A phenylalanine sits on a helix of the target, a bacterial Apea-like HEPN domain-containing protein, with small alanines and charged side chains around it. A second helix and the loop that follows it complete the site, which is the surface addressed here by a 92-residue minibinder.

Target sequence: MPGNDPDVLAAELFKTFARFEYALKAAEFHKGEGAAEANWRRFAESVAASFEVPASEEFAQAIAYMLANPPKKQIVEGGVLGWNASAPQTDLQSDRVLIYVRRVRNNLFHGGKFNGRWFEPQRSAVLLQHSLTILNACLAASPAVSEAYHNEP

Starting binder sequence: DEIEVDVDDLDEADYYFYKYYEEFAKELAEKYGIKDYKEFKDKMYKDGKADEFIKDLREFFDKKGIKFINEKYFKEYMEFYLVLIILLYFKR

Predicted structure:
């Protein structure tokens, strides 16, 4: 297994996430005319059944882990960087989990590492692996996004 | 015209770093004689080359007409992006 190394997992998530966002916009999951923005909510709705009845144990375990160990949202309060553990404002499990995946990605840049060293390498590796598992399961559940993902130049 | 990229806008920054990672990583590896990811990490963290690599990264994107802004977090973000793109290049 390429590994438990958080650097490797972070690079894989970076690649997967960059391609995934483009694929969402190229398929049908964009916010309409103007600047191209991915519509993660509409995508979450399109794969909601897959989150309720996961096709693999690995996917089910990743969902359960994210729900039980939610990543915090990084925020700014009074000009100071901080953390917010509040649950996302959504009643849809797929949307909640995908918001957590986006939090994992964002948190890499705002506190996951210090001077080339991971602050919490074991926790980071677990969150990164589950995030990758979730995104790959979403590709399997969405032929249109998967096609755009694999055809992205 | 010059494209401005706020490094704190991670969706936009990720796009450009992923788009050009192979080209930049190849140029960096050739310039410094770097043959694998471990050698890159040693040069960056043990030999103190991080600032030099960040300068090369900024110059590379300047040639592409891409200017990074929001200097408050610039060094931290560039160091992380360097790790990501170089590792992707050598893991190909």
């Amino acid at each position: 297994m390429p590994g438990n190394d958080p650097d490797v997992l972070a690079a894989e998530l970076f690649k997967t996430f960059a391609r995934f966002e483009y694929a969402l916009k190229a398929a049908e999951f964009h916010k309409g005319e103007g600047a191209a923005e991915a519509n993660w909510r509409r995508f979450a709705e399109s794969v909601a059944a897959s989150f309720e009845v996961p096709a693999s144990e690995e996917f089910a375990q990743a969902i359960a882990y994210m729900l039980a160990n939610p990543p915090k949202k990084q925020i700014v309060e009074g000009g100071v960087l901080g953390w917010n553990a509040s649950a996302p404002q959504t009643d849809l499990q797929s949307d909640r989990v995908l918001i957590y995946v986006r939090r994992v990605r964002n948190n890499l840049f705002h506190g996951g590492k210090f001077n080339g060293r991971w602050f919490e390498p074991q926790r980071s590796a677990v969150l990164l692996q589950h995030s990758l598992t979730i995104l790959n399961a979403c590709l399997a559940a969405s032929p249109a996004v998967s096609e755009a993902y694999h055809n992205e130049p | 015209d010059e494209i401005e990229v706020d490094v704190d806008d991670l969706d936009e920054a990720d796009y450009y770093f992923y788009k050009y990672y192979e080209e930049f990583a190849k140029e960096l590896a050739e310039k410094y004689g770097i043959k694998d990811y471990k050698e890159f990490k040693d040069k960056m963290y043990k030999d103190g080359k991080a600032d030099e690599f960040i300068k090369d990264l900024r110059e590379f994107f300047d040639k592409k007409g891409i200017k990074f802004i929001n200097e408050k977090y610039f060094k931290e973000y560039m160091e992380f992006y360097l790790v990501l793109i170089i590792l992707l290049y050598f893991k190909r």

All structures and binding effects described here are computed, and none has been measured.

In the starting model, the binder's first and fourth helices gather around that phenylalanine, Phe14, and a second target phenylalanine, Phe109. Each step makes one or more swaps in the reference, meaning the best design so far, and is judged against it.

If glutamine is put in place of Leu88, the target is predicted to find the binder a far looser partner. The leucine, on the fourth helix, rests against the target's Ala11, Phe14 and Lys15, whereas the variant has no reliably modelled position. A polar amide probably suits this largely nonpolar patch poorly, and the swap is dropped.

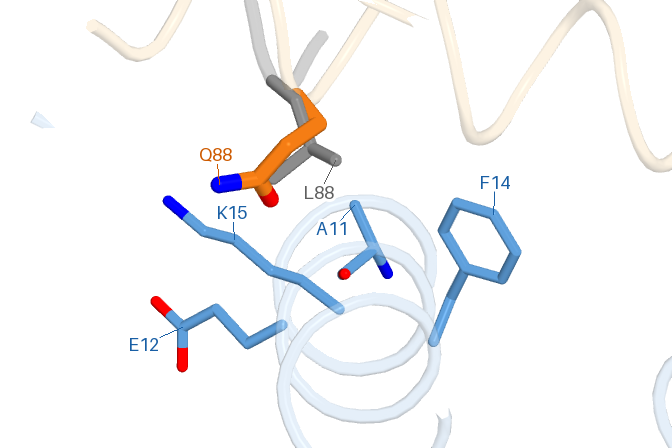
Glutamine (orange) in place of Leu88 (gray), with the target's Ala11, Glu12, Phe14 and Lys15 in blue. Each close-up shows one of several predicted models, with close polar atoms joined by dashes; the discussion ignores those that don't recur across predictions.

Asparagine in place of Lys91: essentially no change in predicted binding. Either side chain only grazes the target's Val8, so there seems little to gain or lose. The reference stands.

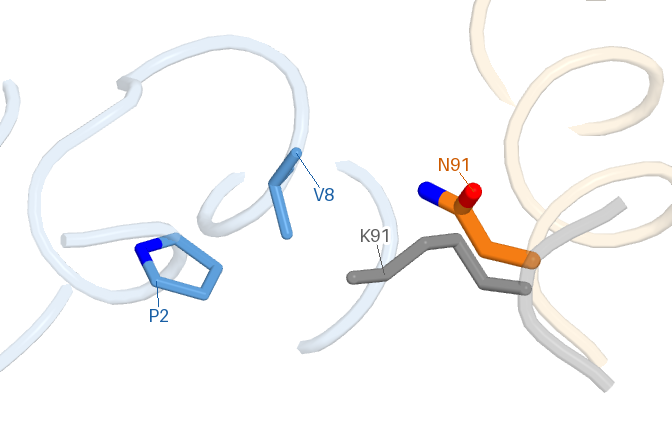
Asparagine in place of Lys91, with the target's Pro2 and Val8.

Relative to the reference, valine in place of Tyr81 greatly weakens the modelled association. Tyrosine spans the target's Phe14 and Phe109, while valine reaches only Phe14. The binder's Phe17 also leaves that ring, and its Tyr77 loses both packing and a hydrogen bond with the target's His110. Tyr81 appears to brace its neighbours, and it stays.

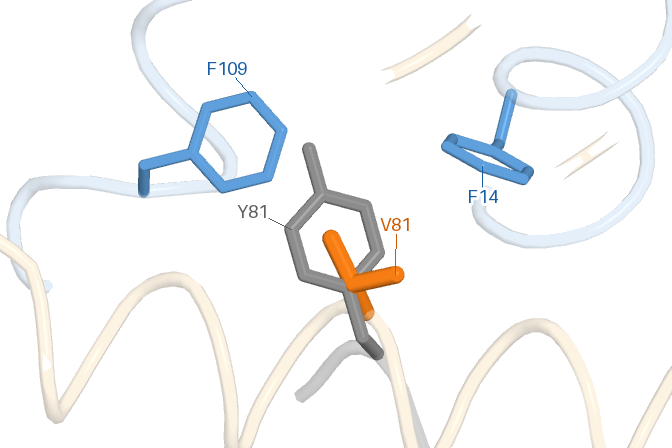
Valine in place of Tyr81, with the target's Phe14 and Phe109.

With lysine in place of Leu87, the target is expected to hold the binder much more loosely. Leucine lies against the target's Asp7, Val8 and Ala11, and the variant yields no trustworthy complex. Covering the nonpolar residues probably matters more than offering the aspartate an opposite charge. Leucine is kept.

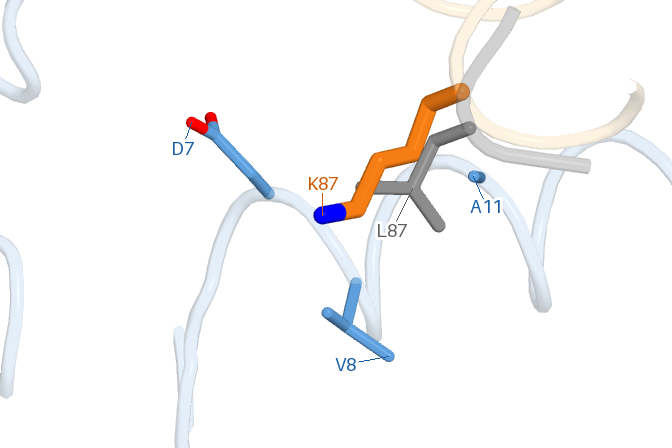
Lysine in place of Leu87, with the target's Asp7, Val8 and Ala11.

Tyrosine in place of Leu88: a far worse binder by prediction. No dependable arrangement replaces leucine's fit against the target's Ala11, Phe14 and Lys15. Taken with the glutamine result, this suggests a space suited to a compact hydrocarbon side chain, and leucine again remains.

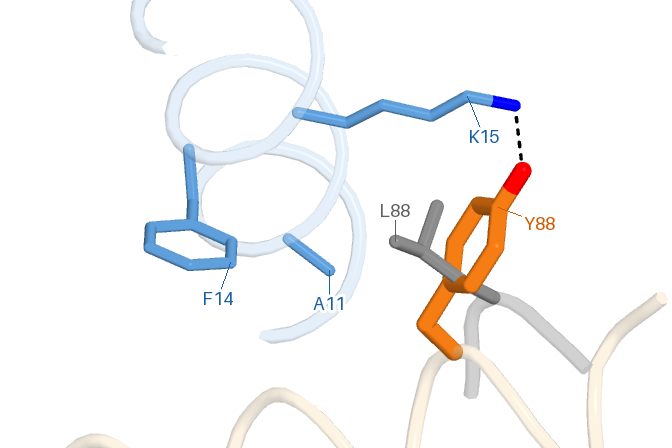
Tyrosine in place of Leu88, with the target's Ala11, Phe14 and Lys15.

Compared with the reference, valine in place of Asp14 together with tryptophan in place of Tyr18 sharply weakens the computed association. Both original residues, on the first helix, touch the target's Phe14. The aspartate also forms a salt bridge to the target's Arg105, while the tyrosine lies along its Lys15, Ala18 and Arg19, hydrogen bonding to the last. The variant cannot be placed with confidence and is discarded, with neither swap separately to blame.

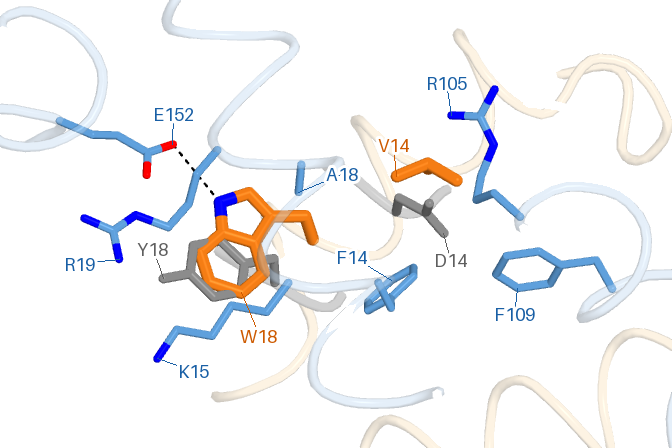
Valine in place of Asp14 and tryptophan in place of Tyr18, with target residues including Phe14, Arg19 and Arg105.

If phenylalanine goes in place of Tyr18, the prediction is a far looser partner for the target. The swap removes only the hydroxyl, yet no convincing complex remains. The hydrogen bond to the target's Arg19 may therefore help seat the ring, although there are no new contacts to confirm this. Tyrosine is retained.

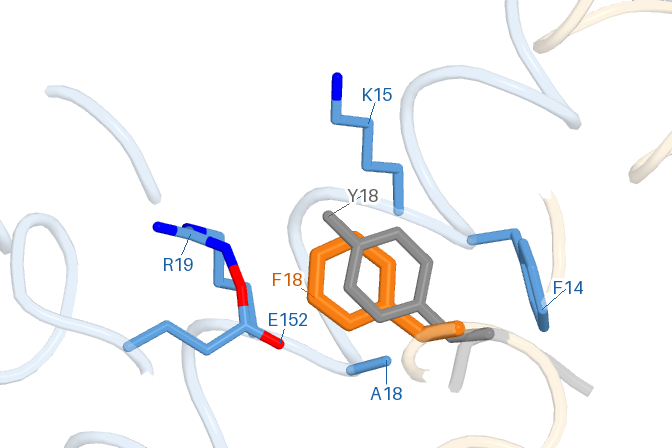
Phenylalanine in place of Tyr18, with target residues including Lys15, Ala18 and Arg19.

Lysine in place of Glu76: about the same computed binding. Glutamate brushes the target's Phe109, and lysine adds equally faint contact with His110 and Gly111, while the binder's Phe80 parts from the target's Trp118. Charge seems to matter little at this edge, and the swap is not adopted.

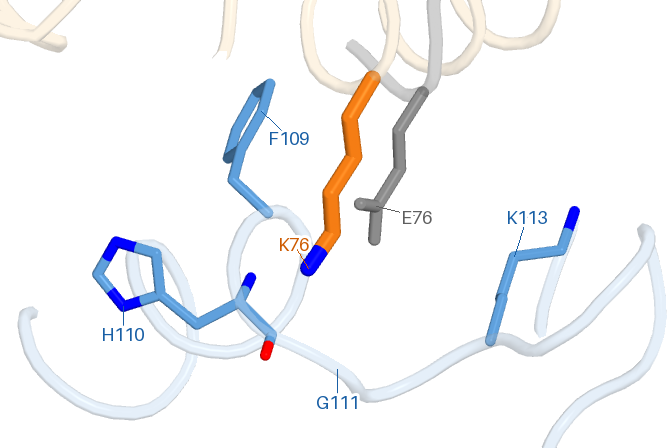
Lysine in place of Glu76, with the target's Phe109, His110, Gly111 and Lys113.

Against the reference, phenylalanine in place of Leu84 leaves the predicted association much as it is. The ring keeps leucine's contacts with the target's Ala10, Ala11 and Phe14 and also reaches Phe109. However, the binder's Ile85 and Phe80 lose touch with the target's Phe14 and Trp118, respectively. Gain and loss may cancel, and leucine stays.

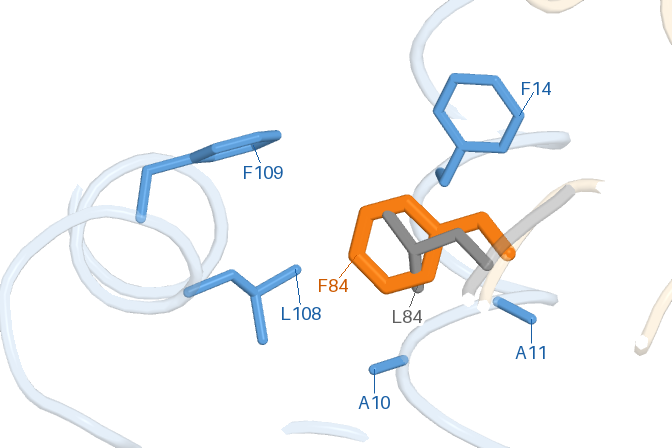
Phenylalanine in place of Leu84, with target residues including Ala10, Ala11, Phe14 and Phe109.

If glutamate is engineered in place of Asn70, the target is expected to find the binder a looser partner. Neither residue at this loop position makes lasting contact with the target. The binder's Phe80 separates from the target's Trp118, but that also happens in neutral steps, so the contacts do not explain the result. The swap is dropped.

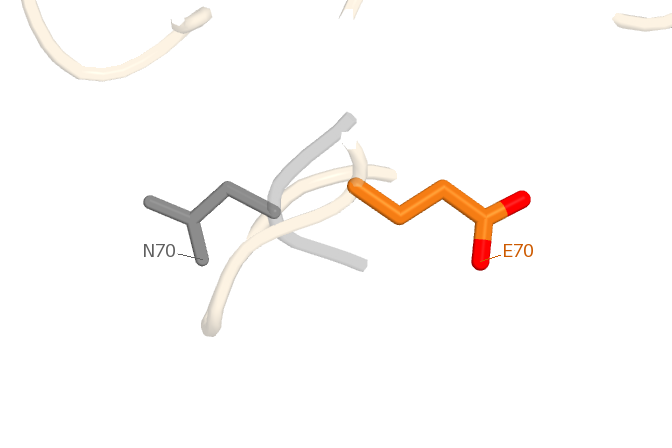
Glutamate in place of Asn70, with no target residue near enough to be drawn.

Methionine in place of Phe17: a better binder by prediction. Both side chains lean on the target's Phe14, and the only other change is that the binder's Ile85 leaves that ring. A flexible thioether may fit more comfortably than a rigid aromatic group, though the contacts alone do not account for the gain. The Met17 design becomes the reference.

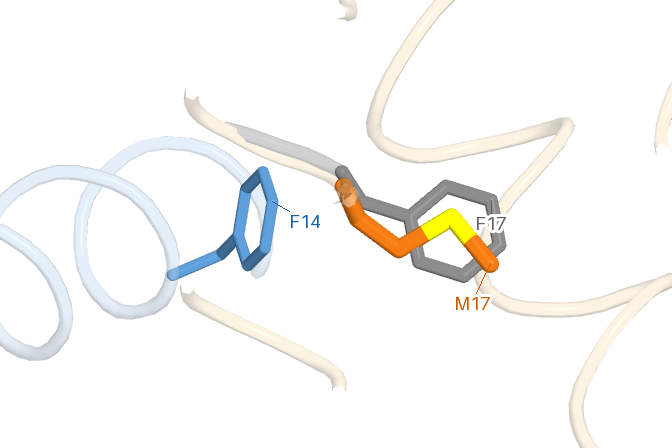
Methionine in place of Phe17, with the target's Phe14.

Relative to this reference, aspartate in place of Tyr18 with valine in place of Leu87 greatly weakens the modelled association. Aspartate gains a salt bridge to the target's Arg19 but gives up tyrosine's broad packing across Phe14, Lys15, Ala18 and Arg19. Valine keeps the target's Val8 and trades Asp7 for Ala11. Losing the ring is a plausible cause, but the effects cannot be separated, and neither swap is kept.

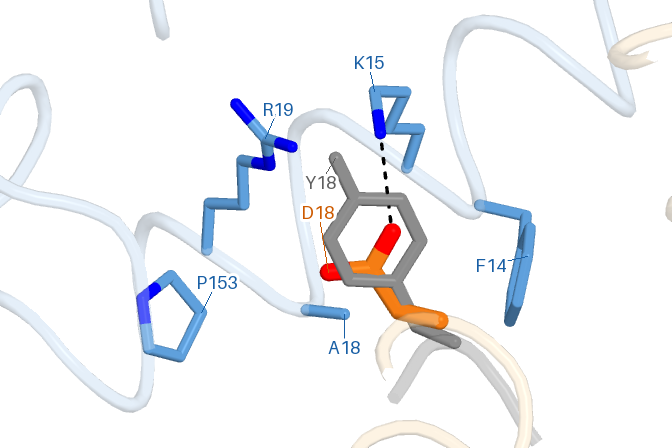
Aspartate in place of Tyr18, with target residues including Phe14, Lys15, Ala18 and Arg19.

With arginine in place of Phe80 and valine in place of Leu88, the target is predicted to find the binder a tighter partner. Phenylalanine rests on the target's Leu108, Phe109 and Lys113, whereas arginine lies against Phe109 and Phe114 and hydrogen bonds to the backbone of Leu108 and Gly112. Its guanidinium group is well suited to the free carbonyls typical of a helix end.

Valine keeps leucine's target neighbours, Ala11, Phe14 and Lys15. Elsewhere, the binder's Leu84 and Ile85 pick up the target's Phe109 and Phe14, respectively, while its Leu10 leaves the target's Arg105. This step alone cannot divide the credit, and both swaps enter the reference.

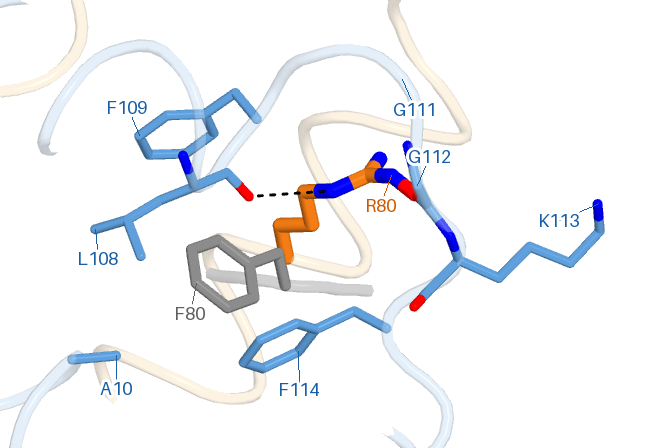
Arginine in place of Phe80, with target residues including Leu108, Phe109, Gly112 and Phe114.

Histidine in place of Arg80: no appreciable change in predicted binding. Histidine touches the target's Phe109 and Lys113 without arginine's backbone hydrogen bonds or Phe114 contact, and the binder's Leu84 slips off Phe109. Those bonds thus appear dispensable when another sizeable polar side chain reaches the loop. Arginine remains.

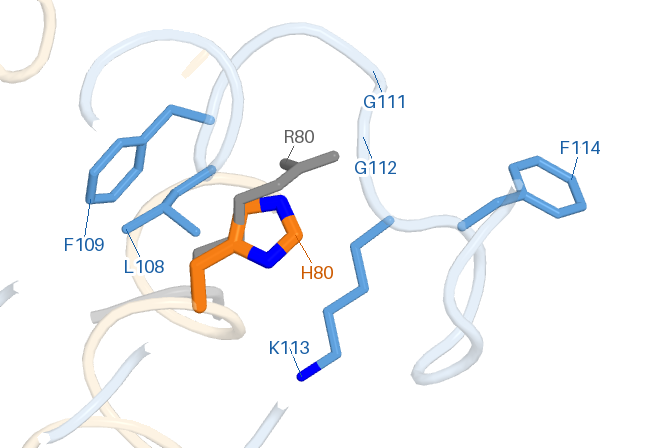
Histidine in place of Arg80, with target residues including Phe109, Gly112 and Lys113.

Compared with the reference, asparagine in place of Arg80 weakens the computed association. Only the contact with the target's Phe109 survives. Asparagine is polar but probably too small to engage the loop as arginine and histidine do, and it is not kept.

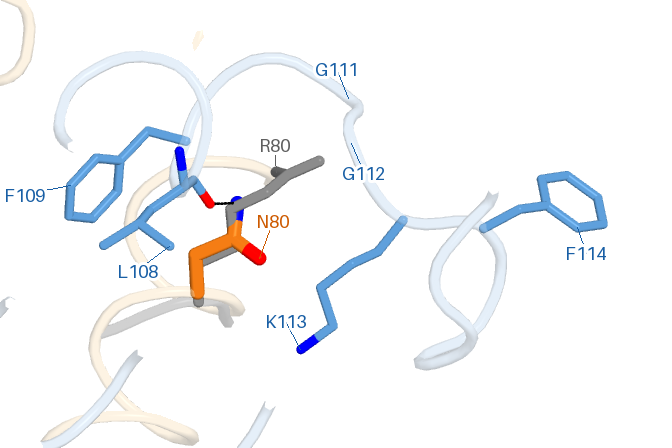
Asparagine in place of Arg80, with target residues including Leu108, Phe109 and Phe114.

If arginine is put in place of Leu87, the target is expected to hold the binder more loosely. Arginine meets the same target residues, Asp7, Val8 and Ala11, without forming a salt bridge. As with lysine, the likely cost is a charge held against a mostly nonpolar surface. The reference is unchanged.

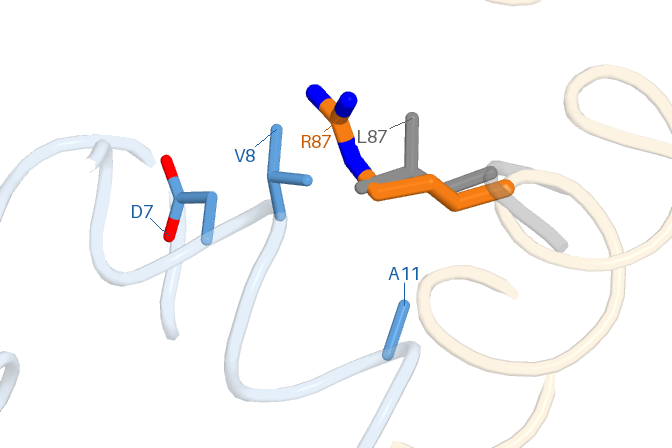
Arginine in place of Leu87, with the target's Asp7, Val8 and Ala11.

Leucine in place of Val88: a better binder in the computed comparison. Leucine touches the target's Phe14 and Lys15 but lacks valine's contact with Ala11, so any advantage presumably lies in a snugger fit. The swap is kept. Because it restores the original residue, this design differs from the earlier Met17 reference only by Arg80, which can now be credited with a predicted gain of its own.

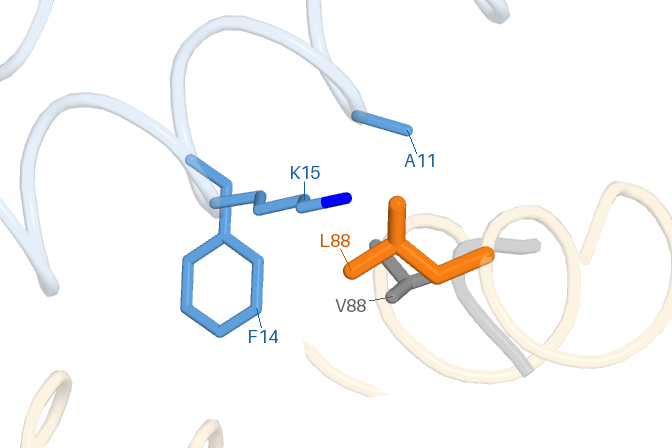
Leucine in place of Val88, with the target's Ala11, Phe14 and Lys15.

The best design overall carries methionine in place of Phe17 and arginine in place of Phe80, and it is predicted to be a far better binder than the starting design.

Final binder sequence: DEIEVDVDDLDEADYYMYKYYEEFAKELAEKYGIKDYKEFKDKMYKDGKADEFIKDLREFFDKKGIKFINEKYFKEYMERYLVLIILLYFKR

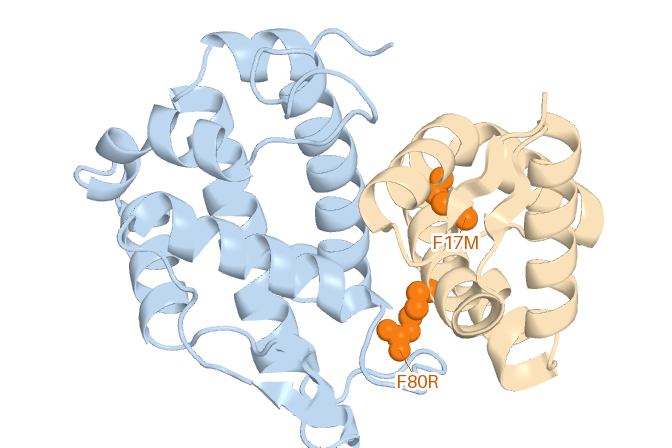
The whole final complex, with the target pale blue, the binder pale orange and the changed side chains, Met17 and Arg80, as orange spheres.

For this target, the predictions favor a nonpolar cover over its Phe14 and Phe109, bordered by polar contacts. On the binder's fourth helix, that means a large ring at position 81 to span both phenylalanines, leucine at 87 and 88, and either leucine or phenylalanine at 84. Position 80 does best with a sizeable polar side chain that reaches the target's loop, with arginine and histidine faring about equally. On the first helix, the predictions favor methionine at 17 and tyrosine, hydroxyl included, at 18. The binder's Asp11 and Asp14 keep modelled salt bridges to the target's Arg105, although neither is tested alone.

The swaps tried at binder positions 76 and 91 make little predicted difference. Those to avoid are a positive charge at 87, a polar or bulky aromatic residue at 88, a short side chain at 80 or 81, removal of the tyrosine at 18 and, for reasons the contacts leave open, glutamate at 70.